Study questions: a minibinder against GbuA

The target is the glycine betaine/carnitine transport ATP-binding protein GbuA, from Breznakia sp. PF5-3.

Target sequence: MDNHIIMRVRNVSKLYGINKAEAIKLIKEGTDKETVHRKTGVTVALWDVSFEVKKGEVFVIIGLSGSGKSTIVRCLNRLNKPSSGRIFYEDSEIDKFSKKELLDYRRNKI
Starting binder sequence, the first reference: EEYEQTFVDIKGKEIATYKGKKKYKIFIPSDNKKEIKKIKEQLTIKEIEKIIDNNPSGSSVKTGNISFFILKL

Here is the predicted structure of the unmutated complex.
Amino acid sequence: MDNHIIMRVRNVSKLYGINKAEAIKLIKEGTDKETVHRKTGVTVALWDVSFEVKKGEVFVIIGLSGSGKSTIVRCLNRLNKPSSGRIFYEDSEIDKFSKKELLDYRRNKI
Amino acid sequence: EEYEQTFVDIKGKEIATYKGKKKYKIFIPSDNKKEIKKIKEQLTIKEIEKIIDNNPSGSSVKTGNISFFILKL
Repeated sequence: MDNHIIMRVRNVSKLYGINKAEAIKLIKEGTDKETVHRKTGVTVALWDVSFEVKKGEVFVIIGLSGSGKSTIVRCLNRLNKPSSGRIFYEDSEIDKFSKKELLDYRRNKI
Repeated sequence: EEYEQTFVDIKGKEIATYKGKKKYKIFIPSDNKKEIKKIKEQLTIKEIEKIIDNNPSGSSVKTGNISFFILKL
């Protein structure tokens, strides 16, 4: 049994659009994502996502089509860079991987 | 022989547990209770276990309007 945490996602947000600062203000004030989009044109795909994956654990992400599932998956494999927050594989932040490390990560680790 | 299956929300909060034959964690990247309920109503634990067993790590799988991404790290 392995209780080692192999992947950490800490406070990850992903926003699309130009006026992200305005959208962030609104979402922090409790405005729902649909209203934020209507007022700012910004899509809040992920807001303040946190979770951990243990080594040897089967971890399954489930979502409705058109939800934030595709966005979080793309952030995990670094096809999309989060707007904020950090993602770690073992003790290394994936944001700081070199091109070579990132290719290895995508092929052999995730 | 039975394991506790944990569902967690976008913040890592446990939102449900079920008994199943395999140990896994289910993450629903949503804080919308209606969306979470809709997913839980459309899937059984047996269906989830079958999808997990039949697909390797890194797989994206769709069934109806629900999609899965499987990590076996």

Structures and effects here are computed, not measured: each effect comes from comparing how a structure prediction model rates the interfaces, so whether any design really binds is unknown.

1. Classify the candidate carrying I10H and I52F as affinity-enhancing, affinity-reducing or neutral toward the target. It is predicted to be affinity-reducing, and the reference stays. In the binder, His10 (loop) keeps Ile10's contact with target Val49 and its backbone pairing with Ser50. Phe52 (helix 2) keeps Ile52's contact with target Val60 and adds Val58. Binder Ile48 loses target Ile62, but the contacts do not clearly explain the decline.

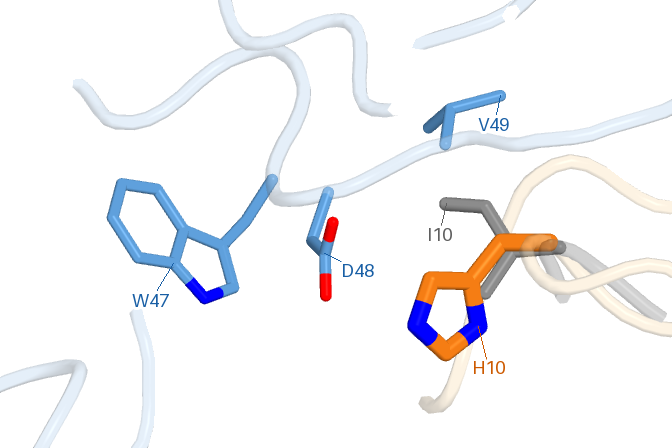
Close-up of I10H with target Trp47, Asp48 and Val49; the old side chain is gray, the new one orange and the target's residues blue. The close-ups each come from a single predicted structure, whose polar contacts are dashed; a bond that most other predictions lack is treated as absent in the text.

2. True or false: I10L together with I28F would boost the binder's affinity for the target. False; predicted affinity stays level, and the reference is unchanged. Leu10 repeats what Ile10 does in its loop, touching target Val49 and pairing with Ser50. On strand 3, Ile28 only grazes target Ile62, while Phe28 rests firmly against it. Both substitutions swap one nonpolar side chain for another, which may be why little changes.

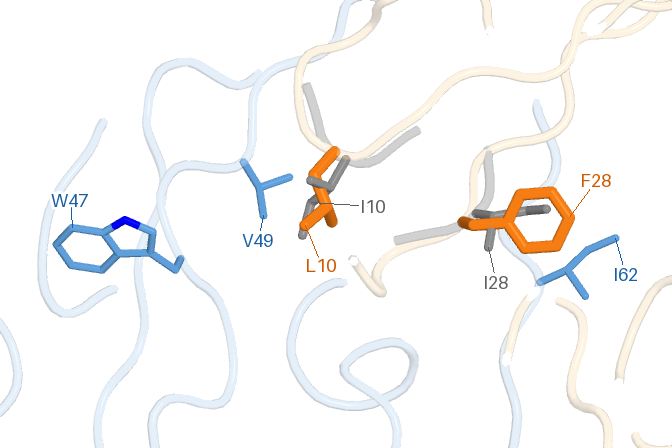
Close-up of I10L and I28F with target Trp47, Val49 and Ile62.

3. Describe the binding consequence of F27I. Decline, by prediction, so the reference stays. Phe27, on binder strand 3, lies against target Val49, Phe51, Phe59 and Ile61. Ile27 keeps only the two phenylalanines, although its backbone still pairs with target Val60 and Ile62. The likely reason is that the smaller side chain gives up nonpolar contact, notably with Ile61.

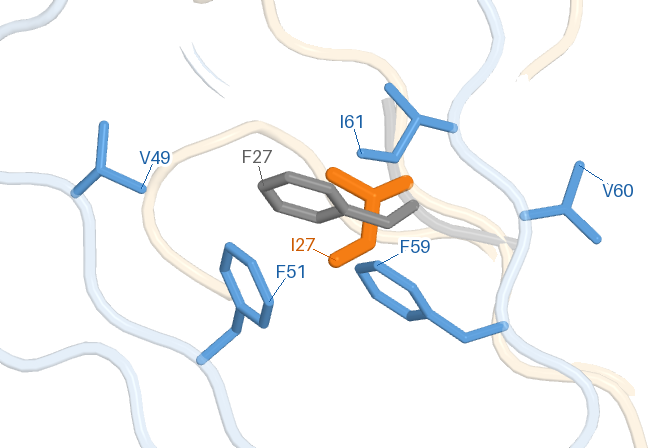
Close-up of F27I with target Val49, Phe51, Phe59, Val60 and Ile61.

4. Say whether the set K23E, L43I, F68M and L73Q raises binding. It doesn't; predicted binding is flat, and the reference stays. Residue 23 (strand 3) still only grazes target Val58. Ile43, in a loop, loses Leu43's hold on Ile62, whereas Met68 (strand 5) keeps Ile62 and adds Val60. Near the binder's end, Gln73 gives up Met7 but keeps Ile6, and hydrogen-bonds to target Tyr89 and the backbone of Lys109. Gains and losses may cancel, so no single substitution can be judged.

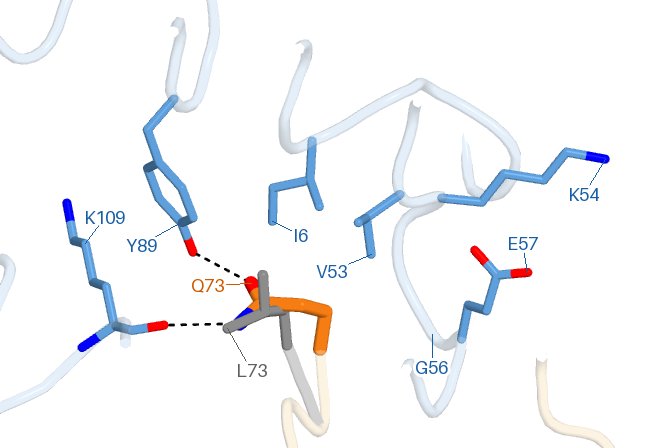
Close-up of L73Q with target Ile6, Val53, Lys54, Gly56, Glu57, Tyr89 and Lys109.

5. Classify F69Q as affinity-enhancing, affinity-reducing or neutral. The prediction is affinity-reducing, and the reference stays. Phe69, on binder strand 5, covers target Ile61 and Val73 while its backbone pairs with Ile61. Gln69 keeps that pairing and Val73, but exchanges the side-chain contact with Ile61 for one with Lys69. A polar side chain probably suits this largely nonpolar patch less well.

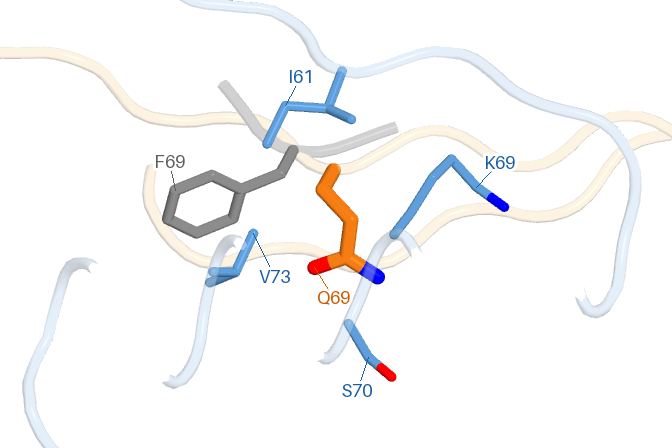
Close-up of F69Q with target Ile61, Lys69, Ser70 and Val73.

6. True or false: I10K would boost the binder's affinity for the target. False; affinity is predicted to stay level, and the reference is kept. Lys10 holds on to target Val49 and the backbone pairing with Ser50, and its side chain adds a hydrogen bond to the backbone of Trp47. Meanwhile the neighboring binder Lys11 loses its hydrogen bond to the backbone of target Asp48. One polar contact gained for one lost may explain the flat result.

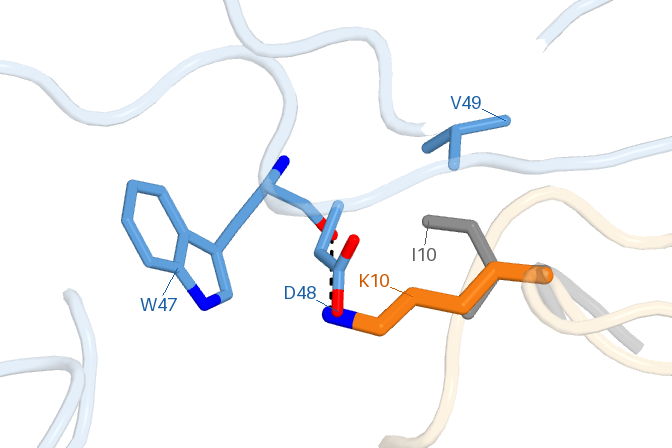
Close-up of I10K with target Trp47, Asp48 and Val49.

7. Describe the binding consequence of P29L. Improvement, by prediction, and this candidate becomes the reference. Pro29, on binder strand 3, touches target Ile61, Lys69 and Ile72. Leu29 keeps Lys69, leaves the two isoleucines, and reaches Leu46, Val49, Ser67 and Gly68. Its backbone also pairs with target Ile62, which Pro29 does not do. That added pairing is a plausible source of the gain.

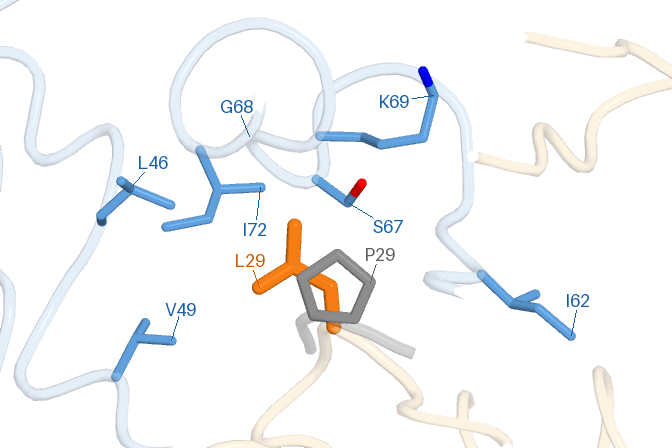
Close-up of P29L with target Leu46, Val49, Ile62, Ser67, Gly68, Lys69 and Ile72.

8. Say whether I66L with L73M raises binding. It doesn't; the prediction is level, and the reference stays. On binder strand 5, Ile66 lightly brushes target Ile62, Gly63 and Leu64, while Leu66 settles on Leu64. In the loop after it, Met73 keeps Leu73's contacts with target Ile6 and Met7 and adds Tyr89, but loses the backbone pairing with Gly56. Both positions stay nonpolar, which may account for the small effect.

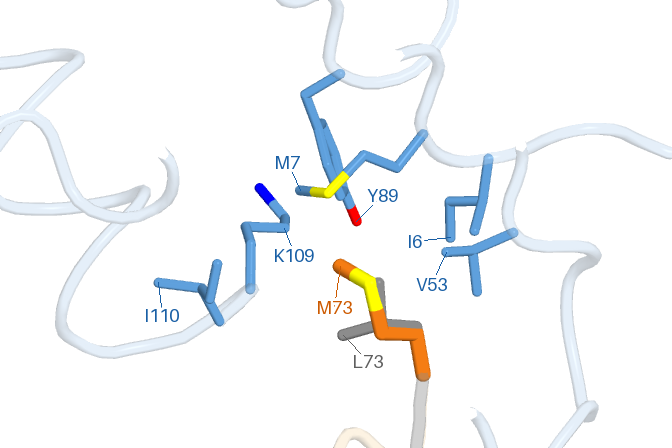
Close-up of L73M with target Ile6, Met7, Val53, Tyr89, Lys109 and Ile110.

9. Classify the candidate with K23R and F27L as affinity-enhancing, affinity-reducing or neutral. It is predicted to be affinity-enhancing, and it becomes the reference. Both residues sit on binder strand 3. Lys23 hardly meets the target; Arg23 lies against Glu57, an oppositely charged partner, and pairs through its backbone with Val58. Leu27 loses Phe27's contact with target Val49 but keeps Phe51, Phe59 and Ile61. Arg23's new contacts may help, though the two substitutions are not separated.

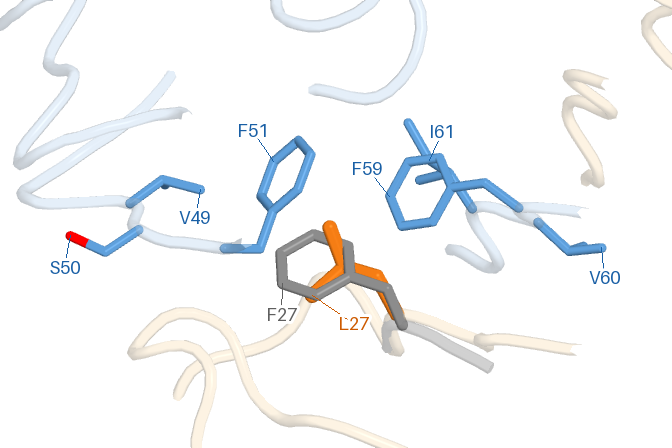
Close-up of F27L with target Val49, Ser50, Phe51, Phe59, Val60 and Ile61.

10. True or false: L27K plus N65G would boost the binder's affinity for the target. False; predicted affinity goes down by a large margin, and the reference stays. Lys27 keeps target Phe51 and Phe59 but loses Ile61. Gly65, in a loop, drops Asn65's light touches on target Gly63, Leu64 and Ser65. Binder Gly12 also loses its backbone pairing with target Ser50. A charged side chain among nonpolar target residues is a likely problem, but the two substitutions' shares are unknown.

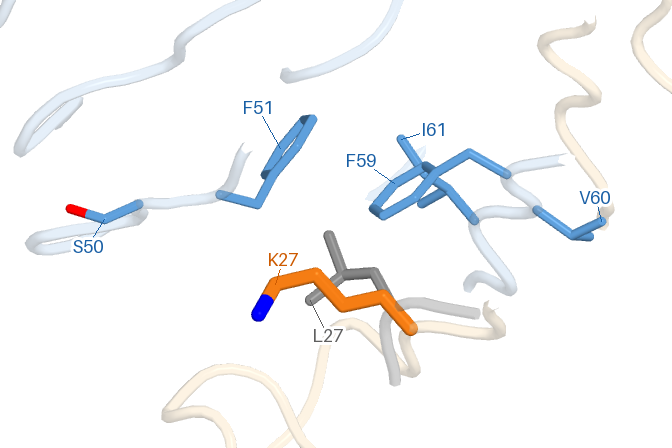
Close-up of L27K with target Ser50, Phe51, Phe59, Val60 and Ile61.

11. Describe the binding consequence of I28T with I66W. Decline, and a large one by prediction; the reference stays. Thr28, on binder strand 3, grazes target Ile62 just as Ile28 does. Trp66, on strand 5, presses on target Ile62, Gly63 and Leu64, where Ile66 only brushes them. Binder Ile39 loses Leu64, but the listed contacts do not account for so large a drop.

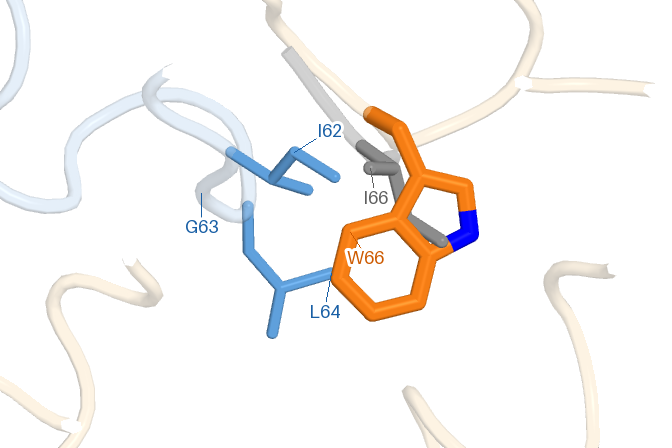
Close-up of I66W with target Ile62, Gly63 and Leu64.

12. Say whether G12R with L71V raises binding. It doesn't; it is predicted to lower it greatly, so the reference is kept. Gly12, in a binder loop, pairs through its backbone with target Ser50; Arg12 has no steady contact. Val71, on strand 5, keeps Leu71's pairing and contact with target Phe59 but loses Ile110. Binder Lys11 also loses its salt bridge with target Asp48. Bulk at position 12 may disturb the loop, though the pair is not separated.

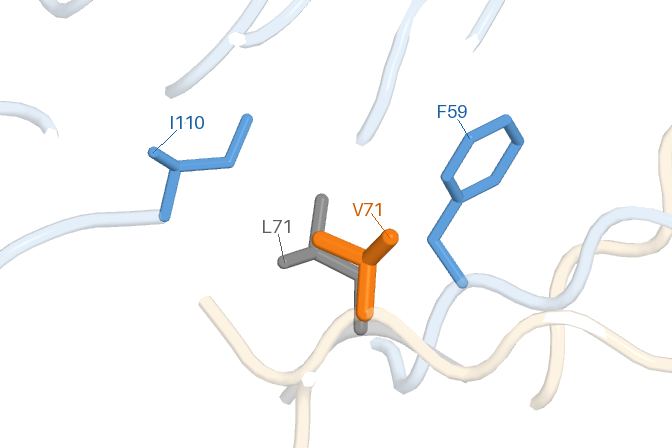
Close-up of L71V with target Phe59 and Ile110.

13. Classify I10K, now made on the current reference, as affinity-enhancing, affinity-reducing or neutral. Neutral, by prediction, and the reference stays. Here Ile10 offers the target only its backbone pairing with Ser50. Lys10 keeps that and adds a side-chain hydrogen bond to the backbone of Trp47, while binder Lys11 again gives up its own to the backbone of Asp48. As before, the exchange may simply balance.

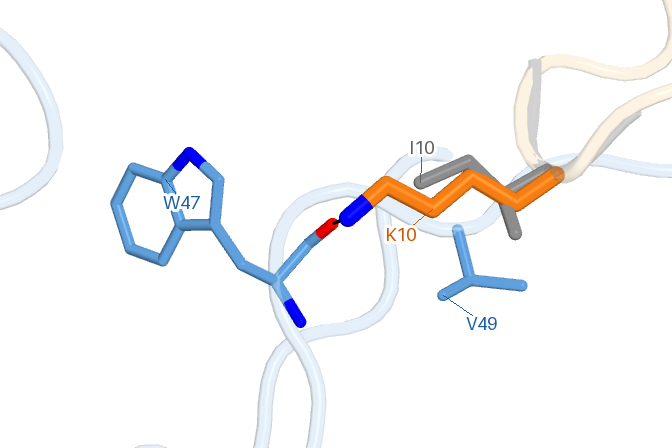
Close-up of I10K with target Trp47 and Val49.

14. True or false: the set L27K, D31F, S67K and L71G would boost the binder's affinity for the target. False; predicted affinity falls greatly, and the reference stays. Lys27 forms a salt bridge with target Glu57 but leaves Phe51, Phe59 and Ile61, and its backbone pairs with Val58 and Val60 instead of Val60 and Ile62. Phe31, in a loop, gains target Leu46, Gly68 and Lys69. On strand 5, Lys67 trades Lys69 for Ser65, and Gly71 loses Leu71's side-chain contacts with Phe59 and Ile110. Lost nonpolar contact is a likely factor, but no substitution can be singled out.

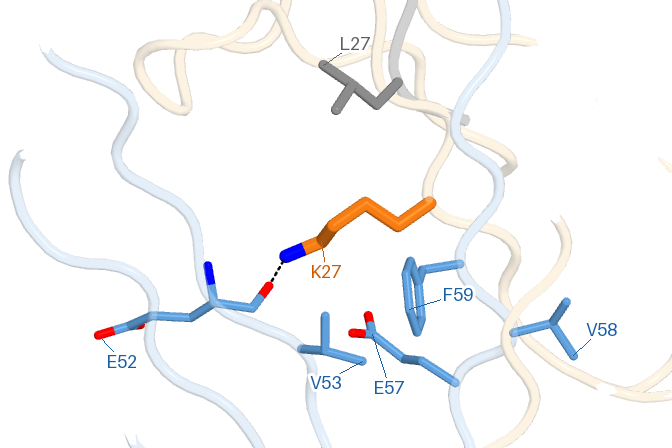
Close-up of L27K, the old binder laid onto the new pose, with target Glu52, Val53, Glu57, Val58 and Phe59.

15. Describe the binding consequence of I10K, I26V, K33P and N65D together. Improvement, by prediction, and this candidate becomes the reference. Lys10 again bonds to the backbone of target Trp47, though it sits near the like-charged Lys33 of the target. Val26 (strand 3) keeps Ile26's contact with target Ile62. Binder residue 33 (helix 1) has no steady target contact before or after. Asp65, in a loop, gains backbone pairing with target Ser65. I10K alone is neutral on this same background, so the gain seems to need the others, in a share the contacts do not settle.

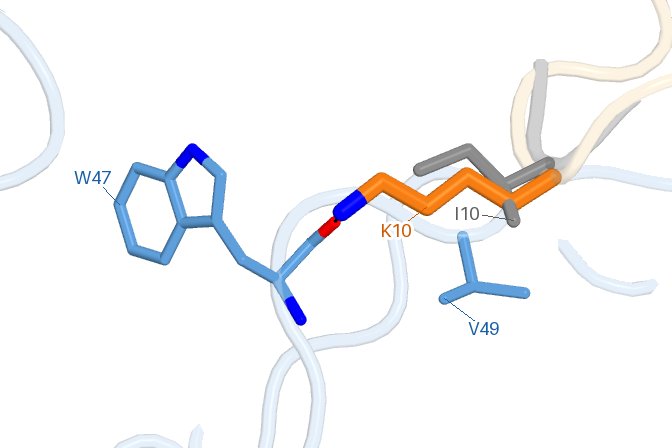
Close-up of I10K with target Trp47 and Val49.

16. Say whether K25W raises binding. It doesn't; it is predicted to lower it, and the reference stays. Lys25, on binder strand 3, bonds to the backbone of target Glu52 and lies against Glu57 and Phe59. Trp25 keeps those last two contacts and the backbone pairing with Val58 and Val60, adds Lys54 and a hydrogen bond to Glu57, but loses the bond to Glu52. Giving up a positive charge beside acidic residues is a likely cost.

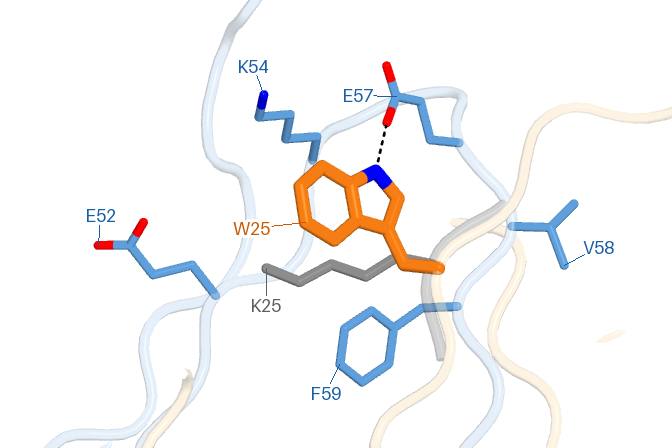
Close-up of K25W with target Glu52, Lys54, Glu57, Val58 and Phe59.

17. Classify the candidate with G12K and L73F as affinity-enhancing, affinity-reducing or neutral. Affinity-reducing, and strongly so by prediction; the reference stays. Lys12 gains a salt bridge with target Glu52 and touches Ser50 and Phe51, but the backbone pairing with Ser50 is gone. Phe73 keeps all of Leu73's contacts and adds target Val53 and Tyr89. Bulk in place of glycine may again upset the loop, though Phe73 cannot be cleared.

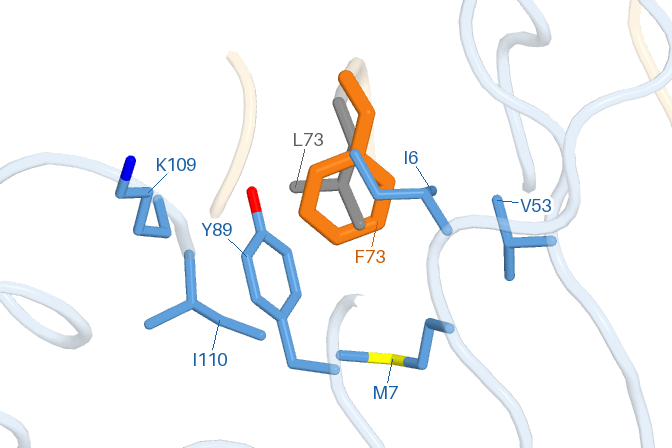
Close-up of L73F with target Ile6, Met7, Val53, Tyr89, Lys109 and Ile110.

18. True or false: K25V plus L29V would boost the binder's affinity for the target. False; affinity is predicted to drop greatly, and the reference stays. Val25 only grazes target Phe59 and Val60, losing Lys25's bond to Glu52 and its backbone pairing. Val29 has no steady contact where Leu29 meets Val49, Ile61, Ser67, Gly68 and Lys69. The whole binder shifts on the target, so the losses cannot be divided between the two substitutions.

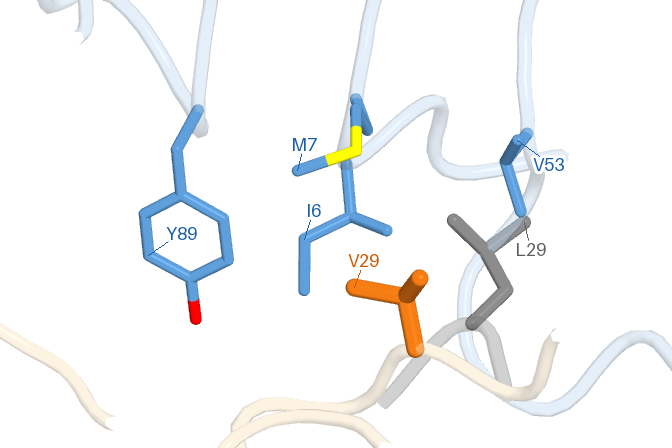
Close-up of L29V, the old binder laid onto the new pose, with target Ile6, Met7, Val53 and Tyr89.

19. Describe the binding consequence of V26W with L73D. Decline, again large by prediction, and the reference stays. Trp26 keeps target Ile62 and adds Val60. Asp73 loses target Ile6 and Met7 along with the backbone pairing to Gly56, and only skims Gly56 and Glu57. A negative charge probably fits poorly beside nonpolar residues and an acidic one, but Trp26 may contribute too.

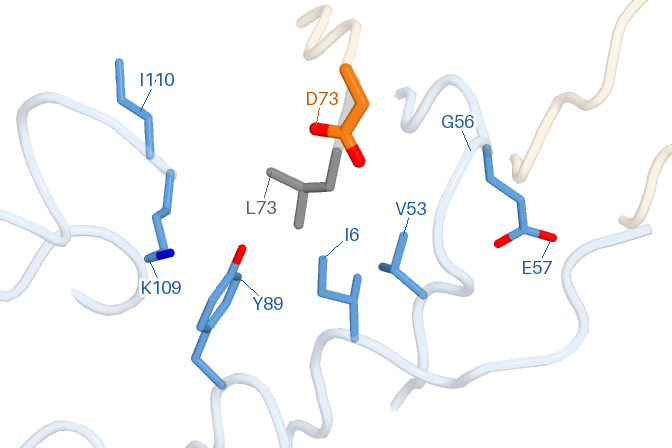
Close-up of L73D with target Ile6, Val53, Gly56, Glu57, Tyr89, Lys109 and Ile110.

The overall best is the candidate from question 15, which also carries P29L, K23R and F27L. It is predicted to bind far better than the starting design.

Final binder sequence: EEYEQTFVDKKGKEIATYKGKKRYKVLILSDNPKEIKKIKEQLTIKEIEKIIDNNPSGSSVKTGDISFFILKL

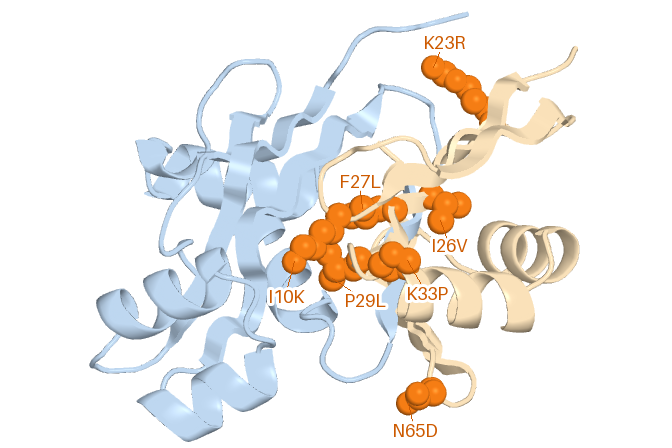
The whole final complex, target pale blue and binder pale orange, with the side chains that differ from the start as orange spheres.

What does this target want from a binder? The predictions favor two binder strands, 3 and 5, whose backbones pair with the target's stretch from Val58 to Gly63, with nonpolar side chains filling in around it. Position 69 favors Phe over Gln, and position 29 favors Leu over Pro. Position 27 suits Phe or Leu; Ile is worse, and Lys appears only in candidates that fall sharply. Position 25 favors Lys, near Glu52 and Glu57, over Trp. Position 10 is tolerant: Lys alone is neutral twice.

Other lessons are less certain because substitutions came together. Gly is the safer choice at 12, since Arg and Lys both accompany large drops. Leu at 71 and 73 is also prudent: Val or Gly at 71, and Phe or Asp at 73, occur in sharply weaker candidates, while Met or Gln at 73 occur in neutral ones. Arg23, Val26, Pro33 and Asp65 arrive in improved groups, but their separate worth is untested. Above all, the predictions advise against trading backbone pairing or nonpolar cover for a new contact: several candidates gain a salt bridge or a larger aromatic surface and still decline.